The starting design was a helical minibinder of 65 residues, set against a bacterial ABM domain-containing protein. Every structure and binding outcome described here was computed rather than measured.

Target sequence: MANITVLVSYRSLPDQIDLAKRDLTSLIATVQAIEADCGGITLLQDANDPTRFTLFENWPSQAVFLGPHMQQPHIQAFIQKAGAFLAGPPDISFWHPASRP

Starting design: MTKKEILEIMERIAKENGLEKTLKRYKKSPVDEVQLMWLVMFVLANIKPEKKEEVKKAYEEYLNQ

Co-folded model of the target and the binder:
């Protein structure tokens, strides 16, 4: 079982928090419905800064995330409209569990 | 092709396509490799078709260096 945790953190424009949340929610639903490789995505909003969102994602590998996943049309569509609600590109980082379950 | 060179190309094309303010907002220093990929995708998604080949070629050259 290949597992990588991907953290994708966005900052919305200050006046576009609701649009960012809506479009991120819609993107997540599409990814989970269409991409068989997706192991699940949780959308988190920073408790102290409502413009900050972090997606907690599970994927089989870094290569699957950066390759086939990033090439999907629904990802392209999300990126195309991102200028309307995002303050910048996401921070993306890749993780393995560090403690034994 | 260096990271500085591809960023400069994207800035020029962004200016020509009405994206200058958005790209300046998006281009923070430093830009890591994943962020660069995302920025390239952002620019390609928002520019005129006839300008896309220049950006694609520059990024391919960057990746092949």
């Amino acid at each position: 079982m290949a597992n990588i945790t991907v953290l994708v953190s966005y900052r919305s424009l200050p006046d576009q928090i609701d649009l960012a949340k809506r479009d991120l929610t819609s993107l997540i639903a599409t990814v989970q419905a269409i991409e068989a490789d997706c192991g699940g995505i949780t959308l988190l909003q920073d408790a102290n800064d409502p413009t900050r969102f972090t997606l907690f994602e599970n994927w089989p590998s870094q290569a699957v995330f950066l390759g086939p996943h990033m090439q999907q049309p629904h990802i392209q569509a999300f990126i195309q409209k991102a200028g309307a609600f995002l303050a910048g590109p996401p921070d993306i980082s890749f993780w393995h569990p560090a403690s034994r379950p | 092709m260096t990271k500085k060179e591809i960023l400069e190309i994207m800035e020029r094309i962004a200016k020509e396509n009405g994206l200058e303010k958005t790209l300046k907002r998006y281009k923070k220093s430093p830009v890591d490799e994943v962020q660069l990929m995302w920025l390239v995708m952002f620019v390609l998604a928002n520019i005129k078709p006839e300008k896309k080949e220049e950006v694609k070629k520059a990024y391919e050259e960057y990746l092949n260096q």

The binder's third helix lay across a largely nonpolar surface, with its Trp38 against target Ile79, Ala82, Leu86, Pro89 and Pro90. From the binder's second helix, Arg25 and Tyr26 reached the target loop around Leu86 and Ala87. Each variant was made from, and compared with, the best design so far, called the parent. Residues belong to the binder unless assigned to the target.

## Tyr26Phe

Tyr26Phe removed the hydroxyl from a tyrosine that hydrogen-bonded to the target backbone at Ala82, Gly83 and Leu86 and lay along target Leu86 through Pro89. Predicted binding was greatly enhanced, and the replacement was kept. Phe26 covered the same loop and also packed against target Ala82 and Gly83. The hydrogen bonds had probably not repaid the cost of burying a polar group.

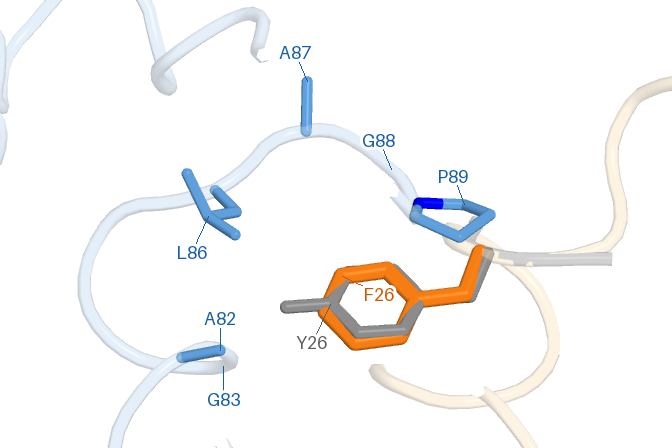
Tyr26Phe beside target Ala82, Gly83 and Leu86 through Pro89, with the old side chain gray, the new one orange and target residues blue. Only one of the repeated predictions is pictured each time, with dashes for its possible hydrogen bonds; a bond that most other predictions lack is treated as absent in the text.

## Arg25Ala

Arg25Ala shortened a side chain that rested on target Leu13 and Ala87 and hydrogen-bonded to the target backbone at Gly83 and Leu86. Modelled binding was far weaker than the parent's. No reliable pose emerged, but alanine was presumably too short to reach that patch.

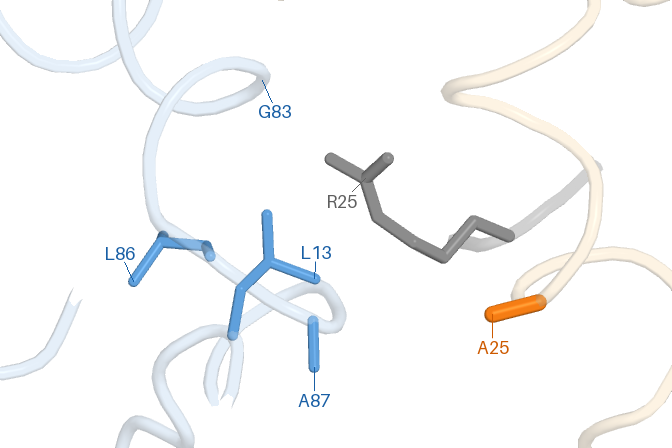
Arg25Ala, laid onto the parent's pose, with target Leu13, Gly83, Leu86 and Ala87.

## Leu39Ala

Leu39Ala trimmed a leucine that touched target Pro89. Against the parent, the computed outcome was a large loss. Ala39 made no lasting contact, Phe26 lost its hold on target Ala87, and Asn46 lost its hydrogen bond to the backbone of target Gln80. The leucine may have helped seat the surrounding interface, since its own contact hardly explained so large an effect.

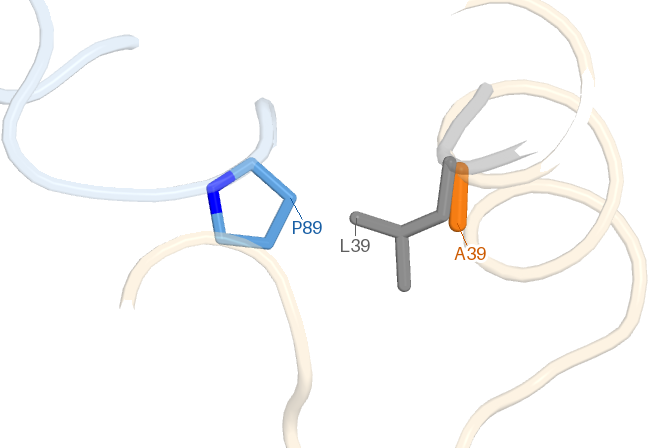
Leu39Ala beside target Pro89.

## Arg25Glu

Arg25Glu reversed the charge of the residue spanning target Leu13, Gly83, Leu86 and Ala87. What followed was a severe impairment of predicted binding. The binder could not be placed with confidence. A carboxylate was probably a poor partner for nonpolar side chains and backbone carbonyl oxygens.

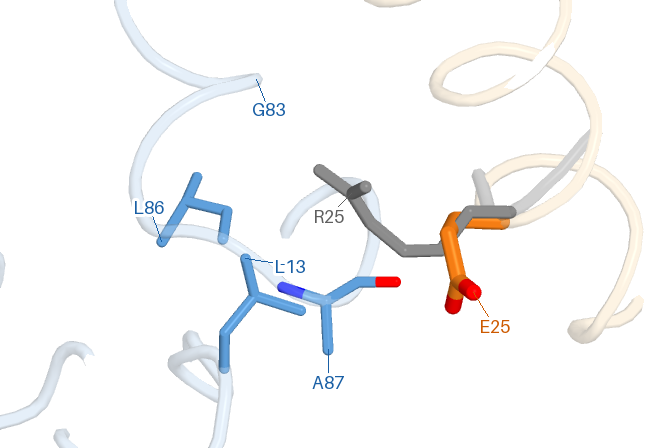
Arg25Glu, superimposed on the parent's pose, with target Leu13, Gly83, Leu86 and Ala87.

## Phe26Trp

Phe26Trp enlarged the ring lying on target Ala82, Gly83 and Leu86 through Pro89. Modelled binding was diminished. Trp26 gained a hydrogen bond to the backbone of target Leu86 but no longer touched target Ala87, suggesting that the bulkier, partly polar indole fitted the loop less well.

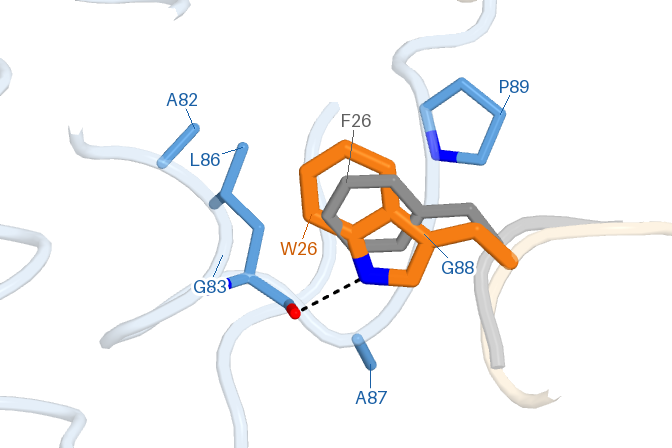
Phe26Trp against target Ala82, Gly83 and Leu86 through Pro89.

## Arg25Ile

Arg25Ile put a branched hydrocarbon where arginine had met target Leu13, Ala87 and the nearby backbone. This variant was predicted to bind far more weakly than the parent. It yielded no dependable pose. Nonpolar character alone seemed insufficient, perhaps because isoleucine lacked the necessary reach and flexibility.

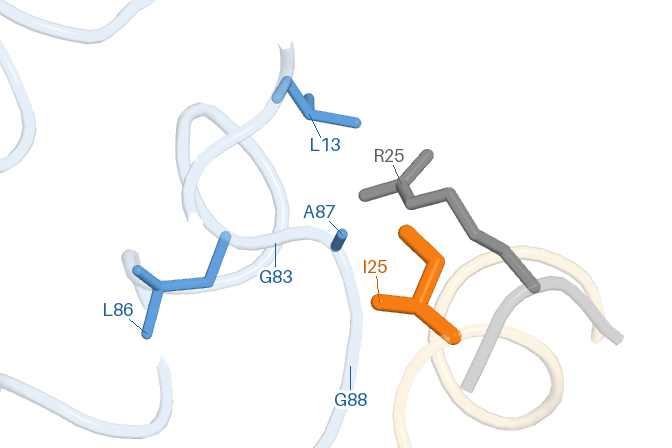
Arg25Ile with target Leu13, Gly83, Leu86, Ala87 and Gly88.

## Phe26Tyr, Met41Ala and Ala45Lys

Phe26Tyr restored the hydroxyl beside the target loop, Met41Ala shortened a residue resting on target Met70 and Ile79, and Ala45Lys added a charge next to target Gln80. The predicted result was a heavy loss. No trustworthy complex was obtained. A buried hydroxyl, reduced packing and an awkward charge could each have contributed.

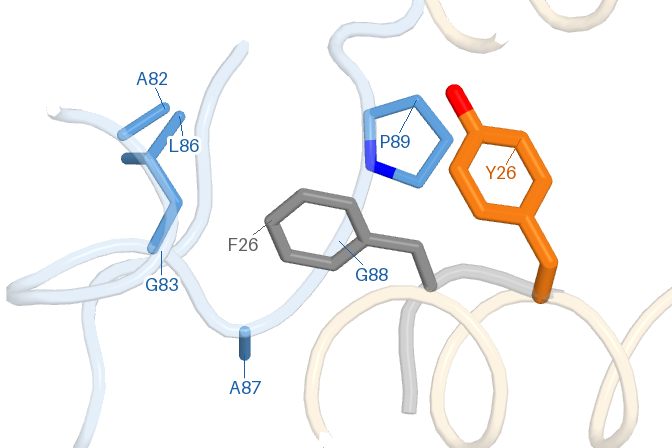
Phe26Tyr, with the variant laid onto the parent's pose, beside target Ala82, Gly83 and Leu86 through Pro89.

## Ala45Leu

Ala45Leu extended a small residue that touched target Gln80 and hydrogen-bonded to it through its own backbone. Computed binding improved, and this variant became the parent. Leu45 retained both interactions and also reached target Gln76 and Ile79, probably filling space along the target helix that alanine had left open.

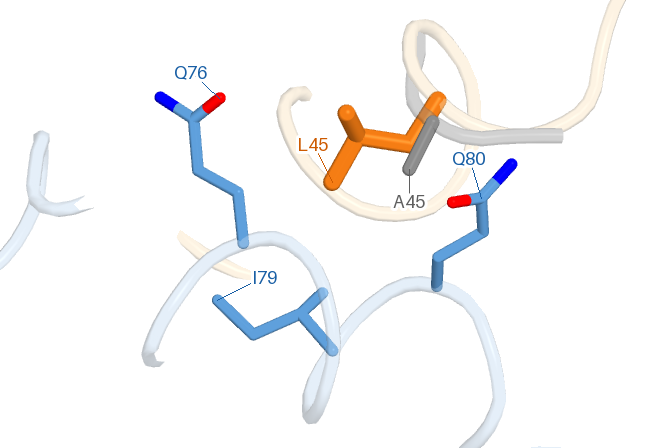
Ala45Leu against target Gln76, Ile79 and Gln80.

## Arg25Met, Lys28Val and Gln35Trp

Arg25Met changed the residue over target Leu13 and Ala87, and Lys28Val changed a loop residue with no persistent contact. Gln35Trp replaced a glutamine that, in the starting design, hydrogen-bonded to target Asp91 and the backbone of target Pro90. Predicted binding was sharply diminished, and the pose was uncertain. Tryptophan may have crowded the target backbone, but the replacements could not be judged separately here.

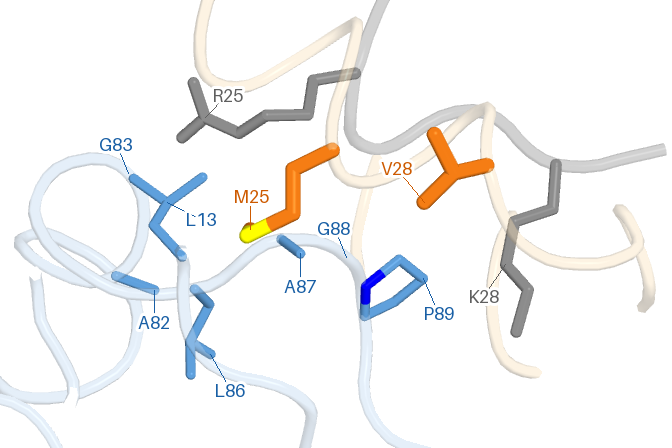
Arg25Met and Lys28Val, overlaid on the parent's pose, with target Leu13, Ala82, Gly83 and Leu86 through Pro89.

## Thr22Ala, Met41Lys and Phe42Trp

Thr22Ala altered a residue that grazed target Gly83, Met41Lys one that lay on target Met70 and Ile79, and Phe42Trp another that met target Ile79. Expected binding was much weaker than the parent's. With no credible pose to inspect, a charge on a nonpolar patch and an oversized ring were only plausible causes.

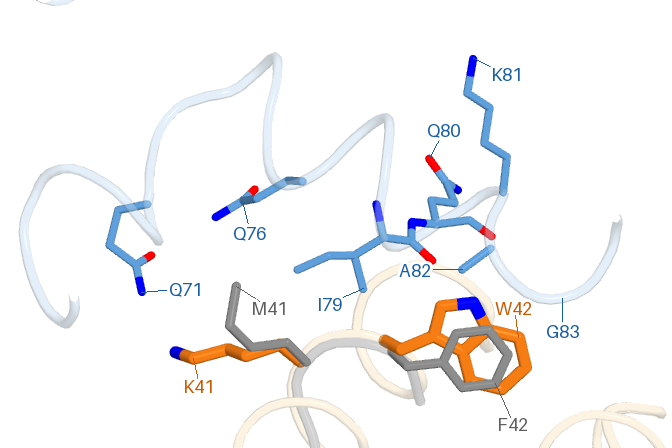
Phe42Trp and Met41Lys, laid onto the parent's pose, with target Gln71, Gln76 and Ile79 through Gly83.

## Val34Ser, Leu45Gly and Glu60Asp

Val34Ser made the residue on target Leu66 and Ile92 polar, while Leu45Gly removed the side chain against target Gln76, Ile79 and Gln80. Glu60Asp changed a position with no regular target partner. The modelled outcome was a loss. Ser34 touched only target Ile92, Gly45 kept just its backbone hydrogen bond, and Gln35 lost its bond to the backbone of target Pro90. Thinner packing at both ends of the binding helix was the likely cause.

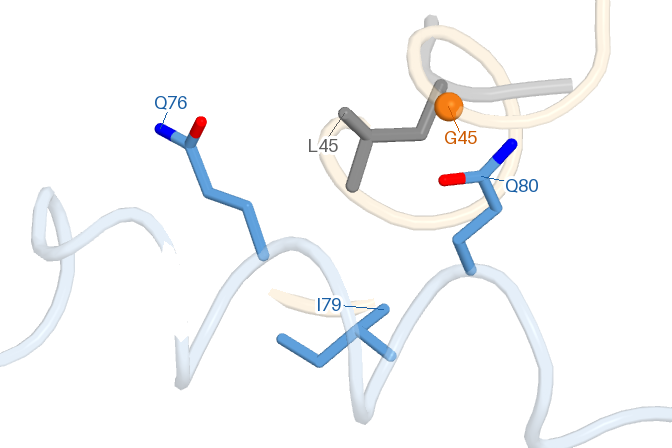
Leu45Gly beside target Gln76, Ile79 and Gln80.

## Val31Leu, Val34Ile and Lys51Gln

Val34Ile enlarged the residue on target Leu66 and Ile92, while Val31Leu and Lys51Gln changed positions without stable target contacts. Predicted binding strengthened, and all three replacements were carried forward. Ile34 additionally reached target Phe94, and Leu31 brushed target Pro89, which Leu39 no longer touched. Broader nonpolar coverage may have explained the gain, although no replacement was tested alone.

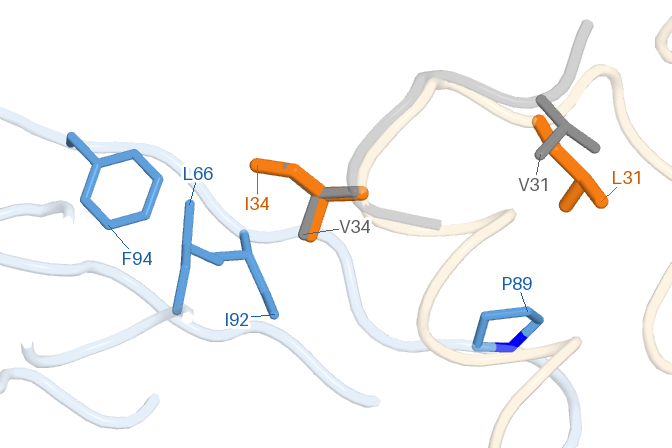
Val34Ile and Val31Leu with target Leu66, Pro89, Ile92 and Phe94.

## Arg25Tyr, Ile34Leu and Met41Tyr

Arg25Tyr placed a ring at the contact with target Leu13 and Ala87, and Met41Tyr did likewise at target Met70 and Ile79. Ile34Leu reshaped the residue on target Leu66, Ile92 and Phe94. Computed binding was greatly reduced. The placement was too uncertain to show why, though rigid rings may have fitted poorly where flexible chains had been.

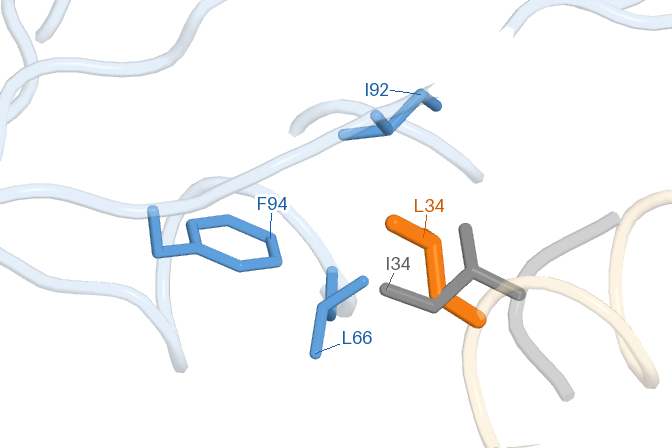
Ile34Leu against target Leu66, Ile92 and Phe94.

## Gln35Arg

Gln35Arg gave a positive charge to a residue that touched target Pro89 and hydrogen-bonded to the backbone of target Pro90. Predicted binding was on par with that of the parent, which was retained. Arg35 still met target Pro89 and formed a salt bridge with target Asp91, but the backbone bond disappeared. One polar interaction apparently offset the other.

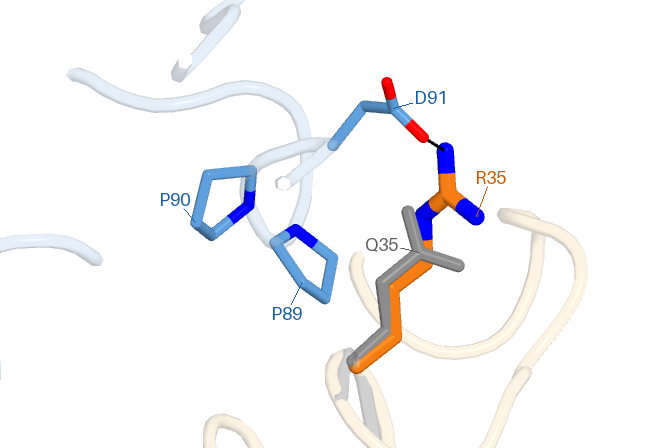
Gln35Arg beside target Pro89, Pro90 and Asp91.

## Arg25Ile, Trp38Phe and Met41His

Arg25Ile shortened the residue on target Leu13 and Ala87, and Trp38Phe shrank the central ring among target Ile79, Ala82, Leu86, Pro89 and Pro90. Met41His brought a polar ring to target Met70 and Ile79. The computed result was a major loss, with no well-defined pose. Arg25Ile had already been very damaging alone, so little could be concluded about its companions.

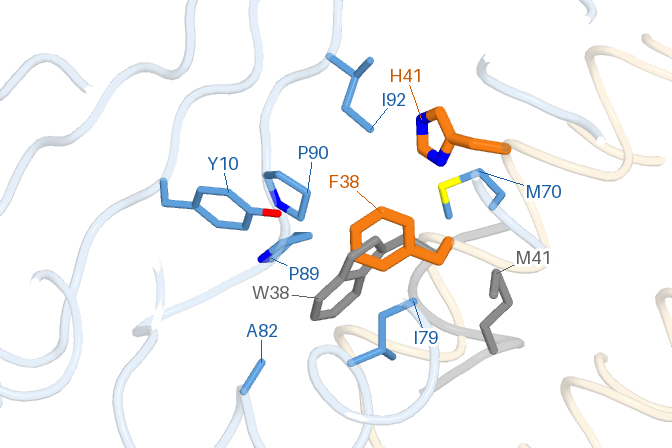
Trp38Phe and Met41His with target Tyr10, Met70, Ile79, Ala82, Pro89, Pro90 and Ile92.

## Lys21Ala

Lys21Ala removed a charged side chain from the second helix that had no sustained contact with the target. No net effect on modelled binding followed, and the parent stood. Ala21 also stayed clear of the target, consistent with a position outside the interface.

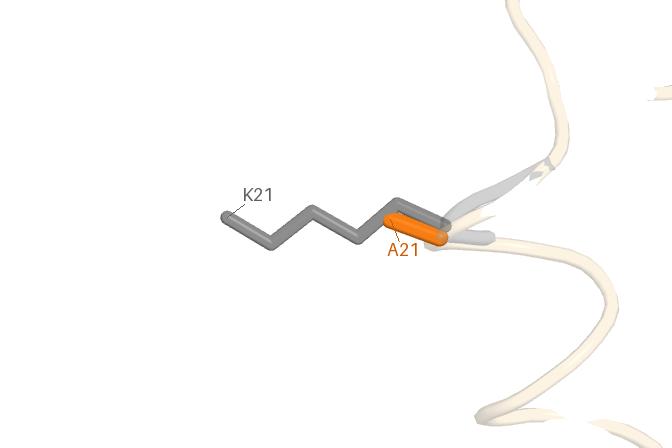
Lys21Ala, with no target residue near enough to be drawn.

## Phe26Tyr

Phe26Tyr, now alone, returned a hydroxyl to the ring against target Ala82, Gly83 and Leu86 through Pro89. Predicted binding was diminished. Tyr26 traded packing on target Ala82, Gly83 and Leu86 for hydrogen bonds to their backbone, and Asn46 gained packing against target Gln80. As in the first variant, this site seemed to prefer a wholly nonpolar ring.

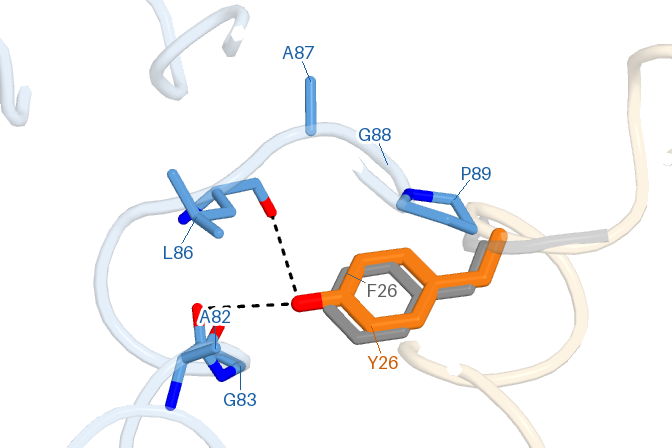
Phe26Tyr beside target Ala82, Gly83 and Leu86 through Pro89.

## Leu45Phe

Leu45Phe introduced an aromatic ring where leucine met target Gln76, Ile79 and Gln80. Computed binding was weaker than the parent's. Phe45 kept the same partners and Asn46 gained packing on target Gln80, but Met37 lost contact with target Met70. The larger ring may have nudged the binding helix out of its best position.

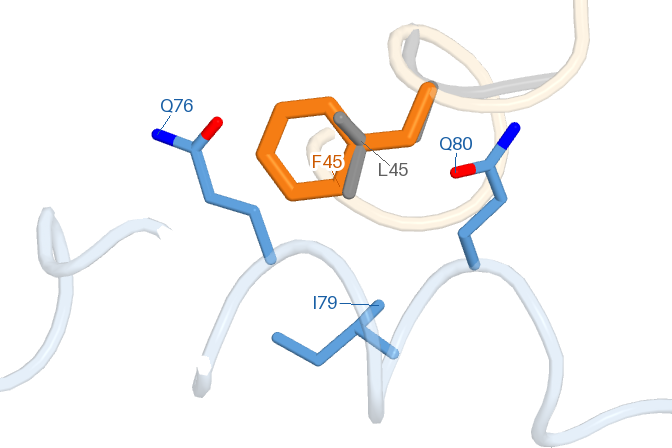
Leu45Phe against target Gln76, Ile79 and Gln80.

## Arg25Met

Arg25Met removed the charge from the residue that lay on target Leu13 and Ala87 and bonded to the target backbone at Gly83 and Leu86. The predicted outcome was a wash, and arginine was retained. Met25 preserved the packing without the hydrogen bonds. At least in this parent, a long, flexible chain seemed to matter more than charge. This also shifted suspicion for the earlier combined loss toward Lys28Val or Gln35Trp, although the parents differed.

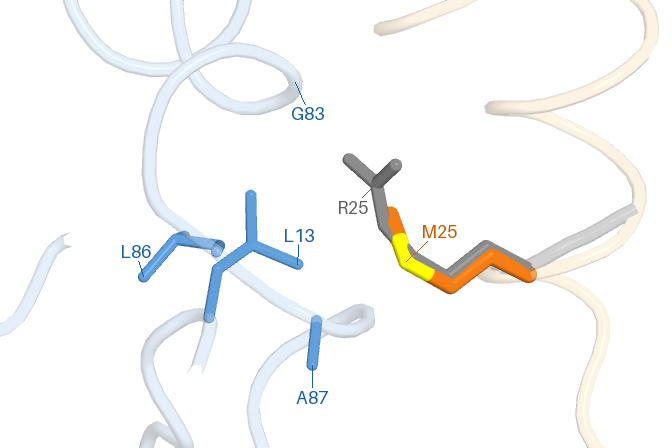
Arg25Met with target Leu13, Gly83, Leu86 and Ala87.

## The resulting design

The best design overall carried Tyr26Phe, Val31Leu, Val34Ile, Ala45Leu and Lys51Gln. It was predicted to bind far better than the starting design, with a confidently modelled interface.

Final sequence: MTKKEILEIMERIAKENGLEKTLKRFKKSPLDEIQLMWLVMFVLLNIKPEQKEEVKKAYEEYLNQ

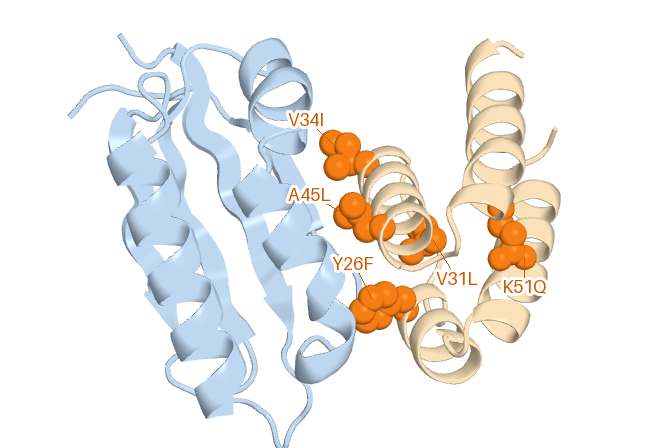
The whole final complex, with the target pale blue, the binder pale orange and the side chains that differ from the start as orange spheres.

## What the target asked of a binder

The predictions favored a continuous nonpolar face on the third helix. Ile34 covered target Leu66, Ile92 and Phe94, Trp38 occupied the centre, and Met37, Met41 and Phe42 spanned target Met70 and Ile79. Support for these choices came only from contacts and combined replacements.

Single replacements gave firmer guidance. They favored phenylalanine at 26 against the target loop, leucine at 45 against the target helix, and a long, flexible arginine or methionine at 25. Leucine was strongly preferred to alanine at 39, even though its direct contact was absent from the final design. Position 35 accepted glutamine or arginine, and position 21 tolerated alanine.

The predictions disfavored alanine, isoleucine or glutamate at 25, tyrosine or tryptophan at 26, and going as small as alanine or as large as phenylalanine at 45. Overall, they rewarded closely fitting nonpolar side chains and showed no net benefit from new hydrogen bonds or a salt bridge made at the expense of existing contacts.